Mutating a minibinder against a JAB domain-containing protein

A glutamate, set on a strand among largely hydrophobic residues, distinguished the binding site on this JAB domain-containing protein from Pseudomonadota.

Target: MLKISIPTDIQVLLVKALLKSGTHECGGVLMGEHIGTNHFRVNSLTIQKSGTIASFVRGITDAIKAIRLFHKSTNNNYQKFNYLGEWHSHPLFSVQPSSKDHHTMRELVSDPKVGANFVVLLIFHLKNNHLDGSAHTYLPDGSCYRSTLDLER

Starting 70-residue minibinder: MKIKFSKILIYIFFFKAIQKLKEVHGLDDDEVERRIASHGLDEDELMKVLGLDDDDDAEVDEDILRRLFA

Co-folded model of the target and the binder:
């Protein structure tokens, strides 16, 4: 079972993004660090609004640039520092993945060109002005496991 | 479980671009390939447009990408 830790500074960014987006979904990519057995910490993320082609193109641009900078700044140490997966918000709904969320993540992780051993989906919302979320891990064999989301203090 | 990460997940964004193109225009795989080709692109050139080649200075070509999705 994977554990995904979210540092306080990342939690602050997520809260700001969710407050700014209101009832609109936002999301992005996650970059992180392998810090222990089945334990990863999110080091950085991107934030994009959903909805328009312009926002999609900008989101792709920002994500690719962020991932390249992350790998450059970590000296291409892919075993320790890498892309972990994606996040998005469910501002008016539970933090459980939808059927479409599951299908999209399974297609992503099963694509051999992607080459990932796993990908993570984090879903967040604000509950009484507090960050709340879920974590799910997808494997290339088509399995999905609920993972531990650790909101660090 | 010890999770091993492969080198570069850049193909994630190639995958996302293709899926978005299919969604926006209601295309099947053959139609997507024809649309990419009609903009003078093959797979390798589309990877360059997305900034996904091995060049450290590679940048996303937003203008071509917007026209492809238009």
């Amino acid at each position: 079972m994977l554990k995904i830790s979210i540092p306080t500074d990342i939690q602050v960014l997520l809260v700001k993004a969710l407050l700014k987006s209101g009832t609109h979904e936002c999301g992005g990519v996650l970059m992180g660090e392998h810090i222990g057995t089945n334990h990863f910490r999110v080091n950085s993320l991107t934030i994009q609004k959903s909805g328009t082609i312009a926002s999609f193109v900008r989101g792709i641009t920002d994500a690719i640039k962020a991932i390249r900078l992350f790998h450059k700044s970590t000296n291409n140490n892919y075993q320790k520092f890498n892309y972990l997966g994606e996040w998005h918000s469910h501002p008016l709904f539970s933090v459980q993945p939808s059927s479409k969320d599951h299908h999209t993540m399974r297609e992503l992780v099963s694509d051999p060109k992607v080459g990932a051993n796993f990908v993570v989906l984090l879903i967040f919302h604000l509950k009484n002005n507090h960050l709340d979320g879920s974590a799910h891990t997808y494997l290339p064999d088509g399995s999905c496991y609920r993972s531990t989301l650790d909101l660090e203090r | 479980m010890k999770i091993k990460f492969s080198k570069i997940l850049i193909y994630i964004f190639f995958f996302k671009a293709i899926q978005k193109l299919k969604e926006v225009h209601g295309l099947d795989d053959d139609e997507v390939e024809r649309r990419i080709a009609s903009h003078g692109l093959d797979e390798d050139e589309l990877m360059k447009v997305l900034g996904l080649d091995d060049d450290d200075d590679a940048e996303v070509d937003e203008d071509i990408l917007r026209r492809l999705f238009a």

That glutamate, Glu86, formed a salt bridge with Lys16 in the binder's first helix, while the binder's fourth helix lay against target Ile53, Phe56 and Val57. All structures and binding outcomes here were predicted by a model, not measured. Each round mutated the incumbent, the best design so far, and mutations were carried forward only where stated. Mutated positions belong to the binder, and the residues they contact to the target.

1. Arg66Leu replaced a fourth-helix arginine that rested on Val57, close to the target's Arg58. The modelled interface improved, and the mutation was kept. Leucine retained Val57 and added Ala54, probably trading charge repulsion for hydrophobic contact.

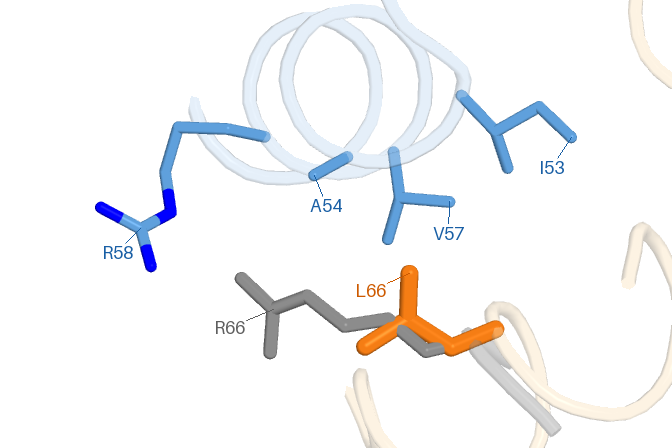
Arg66Leu, with the old side chain gray, the new one orange, and target Ile53, Ala54, Val57 and Arg58 blue. Here and below, any dashes link polar atoms that lie close in one sampled model; a bond that most other predictions lack is treated as absent in the text.

2. Glu59Met changed a loop residue with no persistent target contact. It was predicted to be neutral. Methionine found no partner either, and neighbouring binder Val60 lost Ile64 at no evident cost.

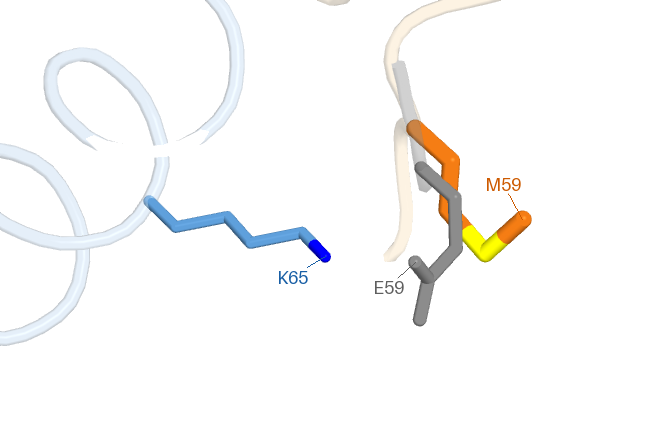
Glu59Met with target Lys65.

3. Ile10Leu altered a first-helix residue that had not engaged the target. The variant was a far better predicted binder and became the incumbent. Leucine reached Ile67 and Arg68, suggesting that moving the branch away from the backbone improved the fit; leucine also generally suits helices better.

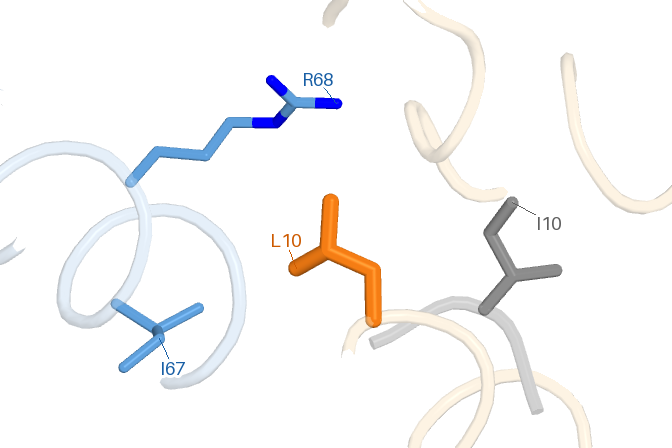
Ile10Leu with target Ile67 and Arg68.

4. Ile3Lys/Ile8Ser/Tyr11Ile/Ile12Ser reworked the first helix. Ile3 had touched Leu2, Asn38, Phe40 and Phe118, Ile8 had grazed Asn82, Tyr11 had covered Lys113 and Val114, and Ile12 had met Tyr83, Leu108 and Val114. Predicted binding was far worse. The binder could not be placed reliably, plausibly because so much hydrophobic surface was removed, though no single mutation could be blamed.

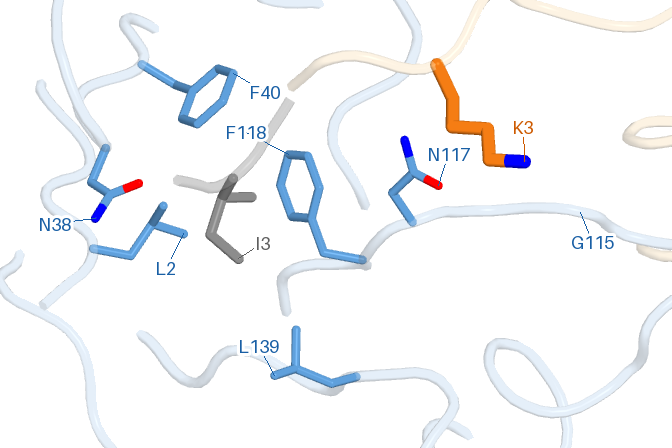
Ile3Lys, laid onto the earlier pose, with target residues including Leu2, Asn38, Phe40 and Phe118.

5. Gln19Arg lengthened a first-helix side chain that just reached Glu107. It underperformed in silico. Arginine gained a salt bridge to Glu107 and a hydrogen bond to Thr104, but binder Met1 lost Leu139 and binder Asp53 lost its backbone bond to Arg68. Those distant losses may have outweighed the local gain.

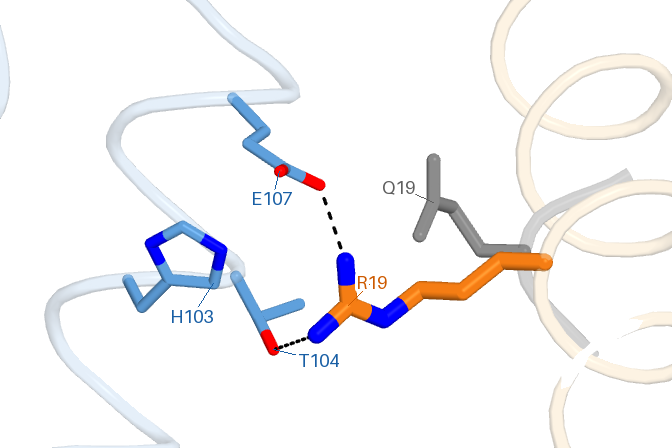
Gln19Arg with target His103, Thr104 and Glu107.

6. Phe5Met/Glu62Phe replaced a first-helix ring, by then nestled among His34, Phe40, Phe81, Phe118 and their neighbours, and a fourth-helix glutamate that touched Val57 and hydrogen-bonded to Thr61. The modelled interface deteriorated sharply. Met5 lay against His71 and Tyr78 instead, while Phe62 kept Val57 without the hydrogen bond. Either loss could have mattered.

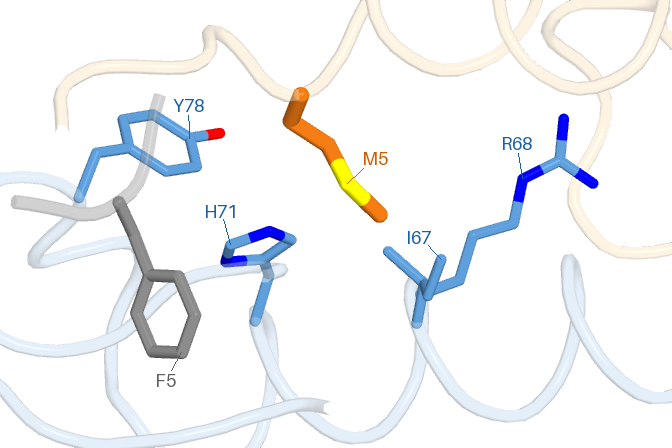
Phe5Met with target Ile67, Arg68, His71 and Tyr78, the old binder laid onto the new pose.

7. Lys16Arg/Asp55His changed the lysine paired with Glu86 and a loop aspartate that brushed Arg68. The pair was predicted to be deleterious. Arginine preserved the salt bridge, histidine made no lasting contact, and binder Leu66 gained Ala54, so the contacts offered little explanation.

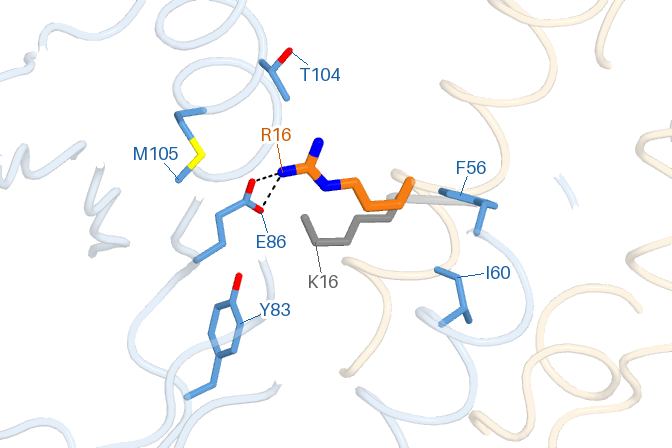
Lys16Arg with target residues including Phe56, Ile60, Tyr83 and Glu86.

8. Phe5Ala/Ser6Ile removed the enclosed first-helix ring and a serine that hydrogen-bonded to Asn82 and the Gly115 backbone. The variant was predicted to bind far worse. Ala5 held no contact, Ile6 only skimmed Tyr78, and binder Phe13 lost Ile60. Alongside round 6, this suggested that the ring mattered, although it was never replaced alone.

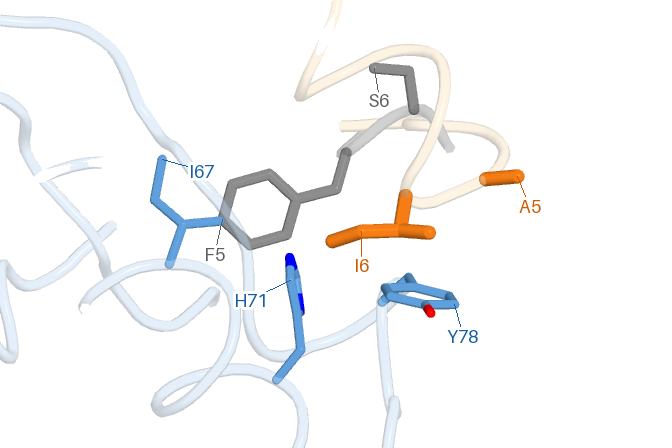
Phe5Ala/Ser6Ile with target Ile67, His71 and Tyr78, the old binder laid onto the new pose.

9. Asp53Gly/Phe69Leu changed a loop residue with a backbone bond to Arg68 and a fourth-helix ring lying on Ile53, Phe56 and Val57. The variant outperformed the incumbent in silico and replaced it. Glycine gave up the bond, leucine kept Ile53 and Phe56, and binder Lys16 gained Ile60. A freer loop or a smaller side chain may have eased the fit.

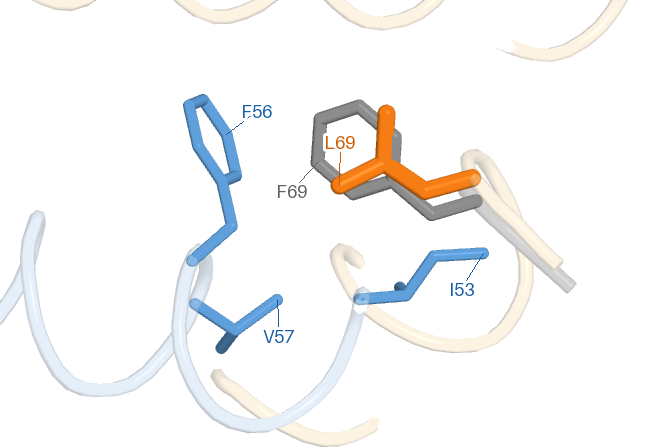
Phe69Leu with target Ile53, Phe56 and Val57.

10. Leu9Asp/Leu69Lys put charges in place of a first-helix leucine, bonded backbone to backbone with Val114, and the leucine against Ile53 and Phe56. This gave a far poorer predicted binder. No trustworthy placement emerged, perhaps because charge is costly to bury and aspartate tends to weaken helices.

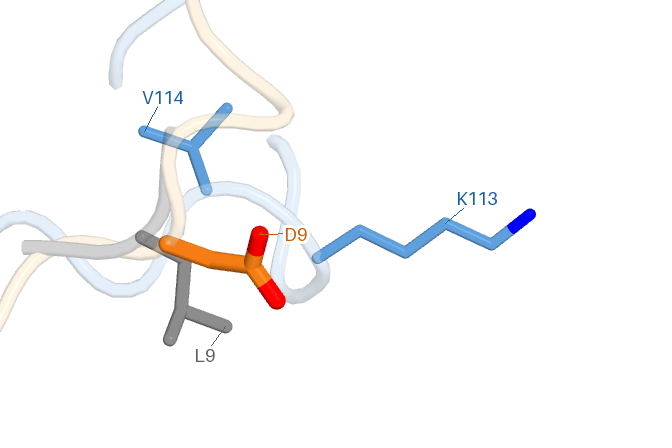
Leu9Asp with target Lys113 and Val114.

11. Leu10Ile/Gly51Asp reverted the leucine touching Ile67 and Arg68 and replaced a loop glycine whose backbone bonded to Arg68. The modelled interface deteriorated greatly. Asp51 kept that bond, but Ile10 lost its contacts and the binder's N-terminal contacts rearranged. Given round 3, the reversion was the likelier cause.

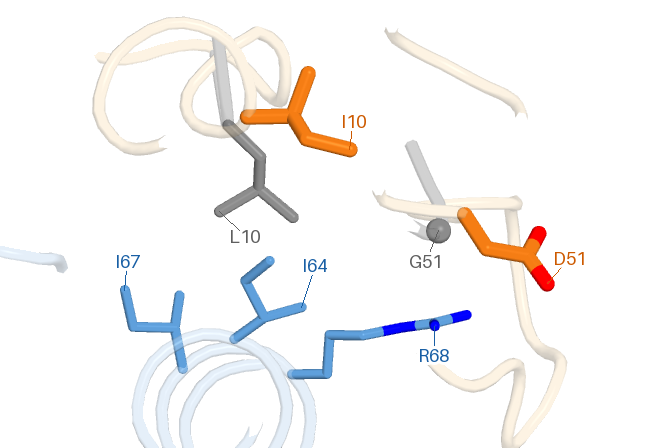
Leu10Ile/Gly51Asp with target Ile64, Ile67 and Arg68.

12. Ile8Met/Val32Ala altered a first-helix residue against Tyr83 and Ala116 and a second-helix residue outside the interface. The pair was predicted to be beneficial and was kept. The binder repositioned, with Met8 on Val114 and Ala116. Its Phe5 gained Tyr78, Leu9 gained Ile67 and Phe15 gained Thr104, while its N-terminus released Leu2, Asn38 and Leu139. The first helix may have been better seated, through either mutation or both.

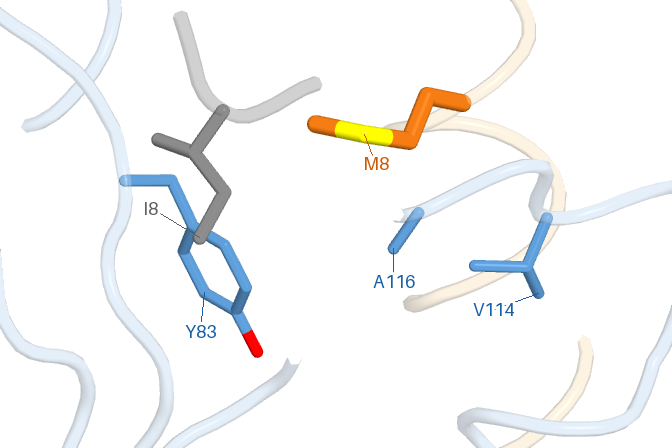
Ile8Met with target Tyr83, Val114 and Ala116, the old binder laid onto the new pose.

13. Lys2Ser/Glu31Gln replaced a loop lysine that grazed Tyr78 and a second-helix glutamate with no regular target partner. Predicted binding was worse. The binder moved, Ser2 forming a backbone bond to Asn117 and Met1 meeting Leu2, Asn38 and Phe118. The first helix lost contacts at Met8, Leu9 and Phe15, apparently undoing the previous round's gains.

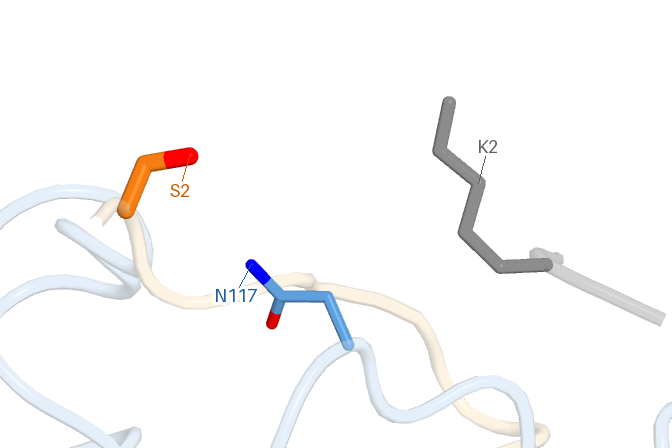
Lys2Ser with target Asn117, the old binder laid onto the new pose.

14. Glu31Gln neutralised that same non-contacting glutamate on its own. It underperformed heavily in silico. Glutamine also stayed clear of the target, yet the binder moved and lost the same first-helix contacts. This mutation thus sufficed for the rearrangement, by an indirect route the contacts did not reveal.

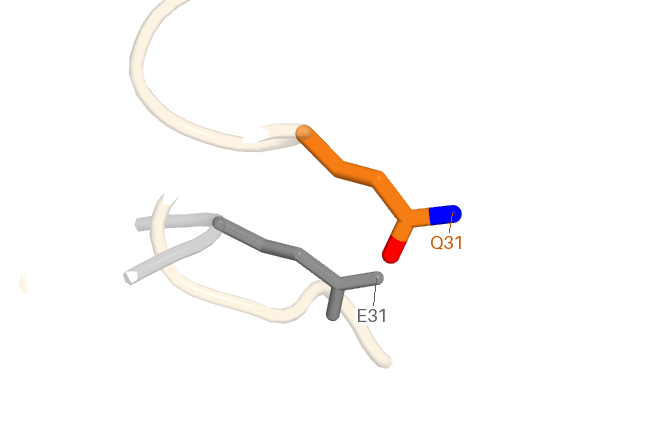
Glu31Gln, with no target residue near enough to draw.

15. Lys2Ser/Met47Gln changed the lysine beside Tyr78 and a third-helix methionine that lay off the interface. Predicted binding was essentially unchanged. Ser2 made a backbone bond to Tyr78, Gln47 remained unengaged, and binder Lys20 lost its bond to target Gly51, possibly an even exchange.

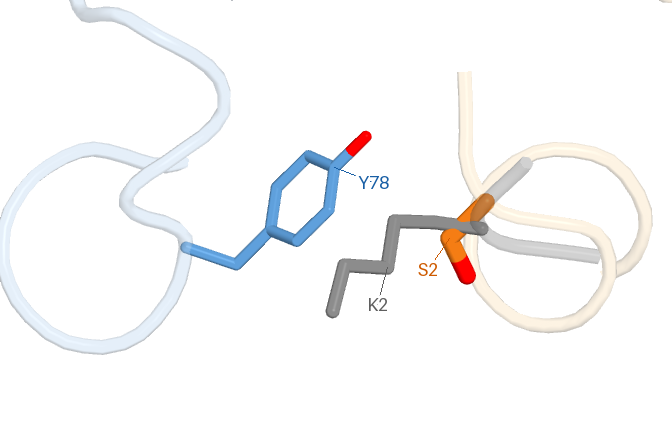
Lys2Ser with target Tyr78.

16. Lys2Ser/Leu46Phe altered the same lysine and a third-helix leucine without stable target contact. The combination was predicted to be strongly deleterious. Phe46 found no partner, but the binder shifted, bringing Ser2 to Asn117 and shedding contacts at Met8, Phe15 and Lys16. Since Ser2 had been tolerated in round 15, the bulkier ring may have disturbed the binder's own packing.

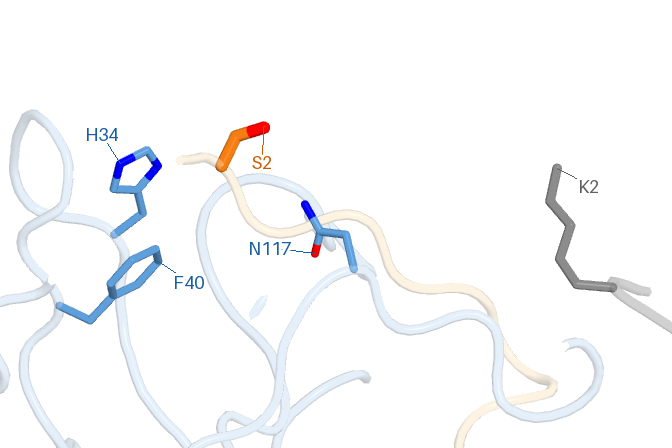
Lys2Ser with target His34, Phe40 and Asn117, the old binder laid onto the new pose.

17. Lys2Ser/Phe14Ile/Glu23Asp/Ile36Phe changed the lysine near Tyr78 together with first-helix Phe14 and Glu23 and second-helix Ile36, which had no sustained contacts. The modelled interface improved, and all four were kept. Ser2 rested on Tyr78 with a backbone bond, Asp23 formed a salt bridge to Lys100, and binder Lys20 gained Ile53, although binder Glu62 lost packing against Thr61. Securing both ends of the first helix plausibly helped, but no mutation was isolated.

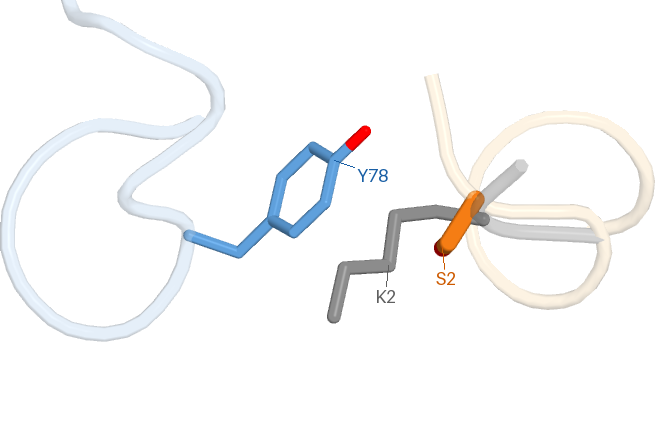
Lys2Ser with target Tyr78.

18. Tyr11Arg replaced the first-helix ring covering Lys113 and Val114. The result was a poorer predicted binder. Arginine kept those contacts and paired with Asp111, but brought positive charge beside Lys113, and binder Phe13 lost Ala63, Ile64 and Ile67. Repulsion and lost packing probably outweighed the gains, which included new backbone bonds to target Arg68.

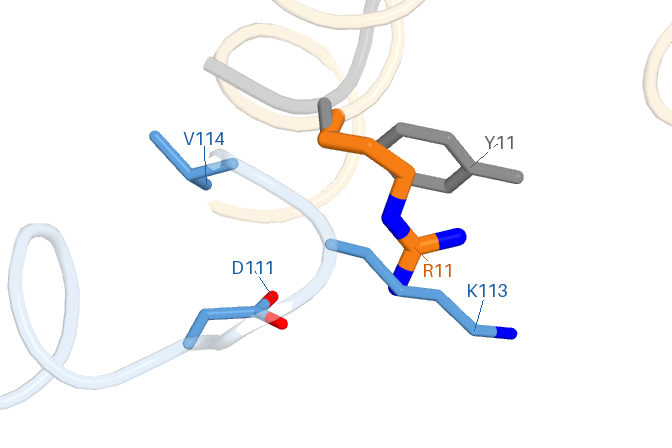
Tyr11Arg with target Asp111, Lys113 and Val114.

19. Leu65Met exchanged a fourth-helix leucine lying on Val57 and Ile60. It was predicted to be neutral. Methionine kept only Val57, while binder Glu62 gained a salt bridge to Arg58, perhaps compensating.

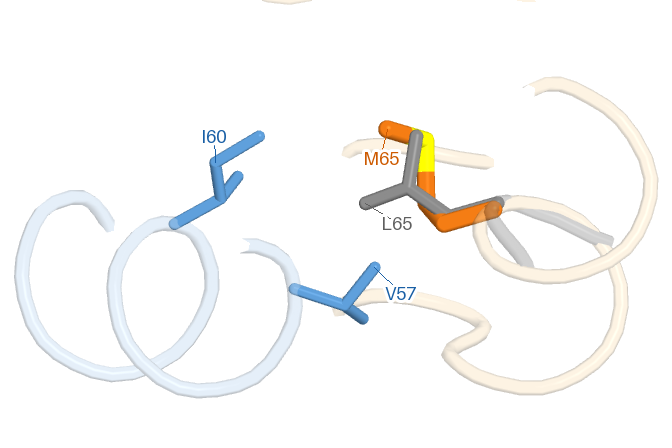
Leu65Met with target Val57 and Ile60.

The best design came from round 17 and was predicted to bind far better than the start, with a confidently modelled interface. It carried Lys2Ser/Ile8Met/Ile10Leu/Phe14Ile/Glu23Asp/Val32Ala/Ile36Phe/Asp53Gly/Arg66Leu/Phe69Leu.

Final sequence: MSIKFSKMLLYIFIFKAIQKLKDVHGLDDDEAERRFASHGLDEDELMKVLGLGDDDDAEVDEDILLRLLA

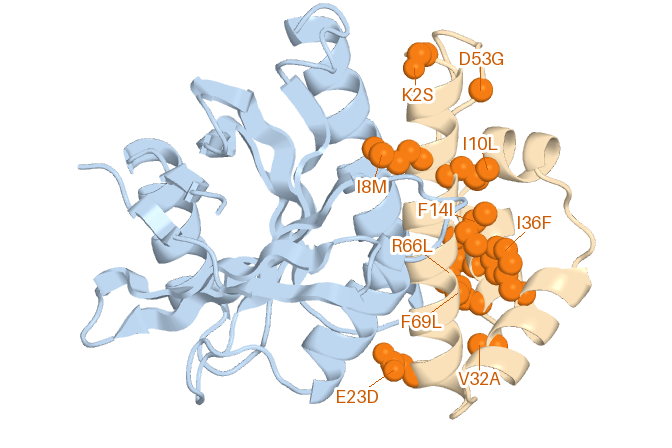
The final complex, with the target pale blue, the binder pale orange, and side chains that differ from the start as orange spheres.

The predictions favored a first helix with a broad hydrophobic face: binder Phe5 against His71, Tyr78 and Tyr83; Met8, Tyr11 and Ile12 around Val114; Leu9 and Phe13 on Ile67; and Phe15 on Leu108. Binder Lys16 and Asp23 supplied charges complementary to Glu86 and Lys100. Leucine was strongly preferred to isoleucine at position 10, although its direct contacts did not persist in the final model. On the fourth helix, leucines at 65, 66 and 69 suited the target's Ile53, Phe56 and Val57 patch, with binder Glu62 hydrogen-bonding to Thr61.

The predictions disfavored arginine beside target Arg58 or Lys113, and variants that removed binder Phe5 or made the hydrophobic faces polar. Even off the interface, neutralising binder Glu31, and possibly enlarging Leu46, was costly. New salt bridges did not improve predicted binding when contacts elsewhere gave way, as with arginine at 11 or 19, so keeping the first helix seated appeared to come first.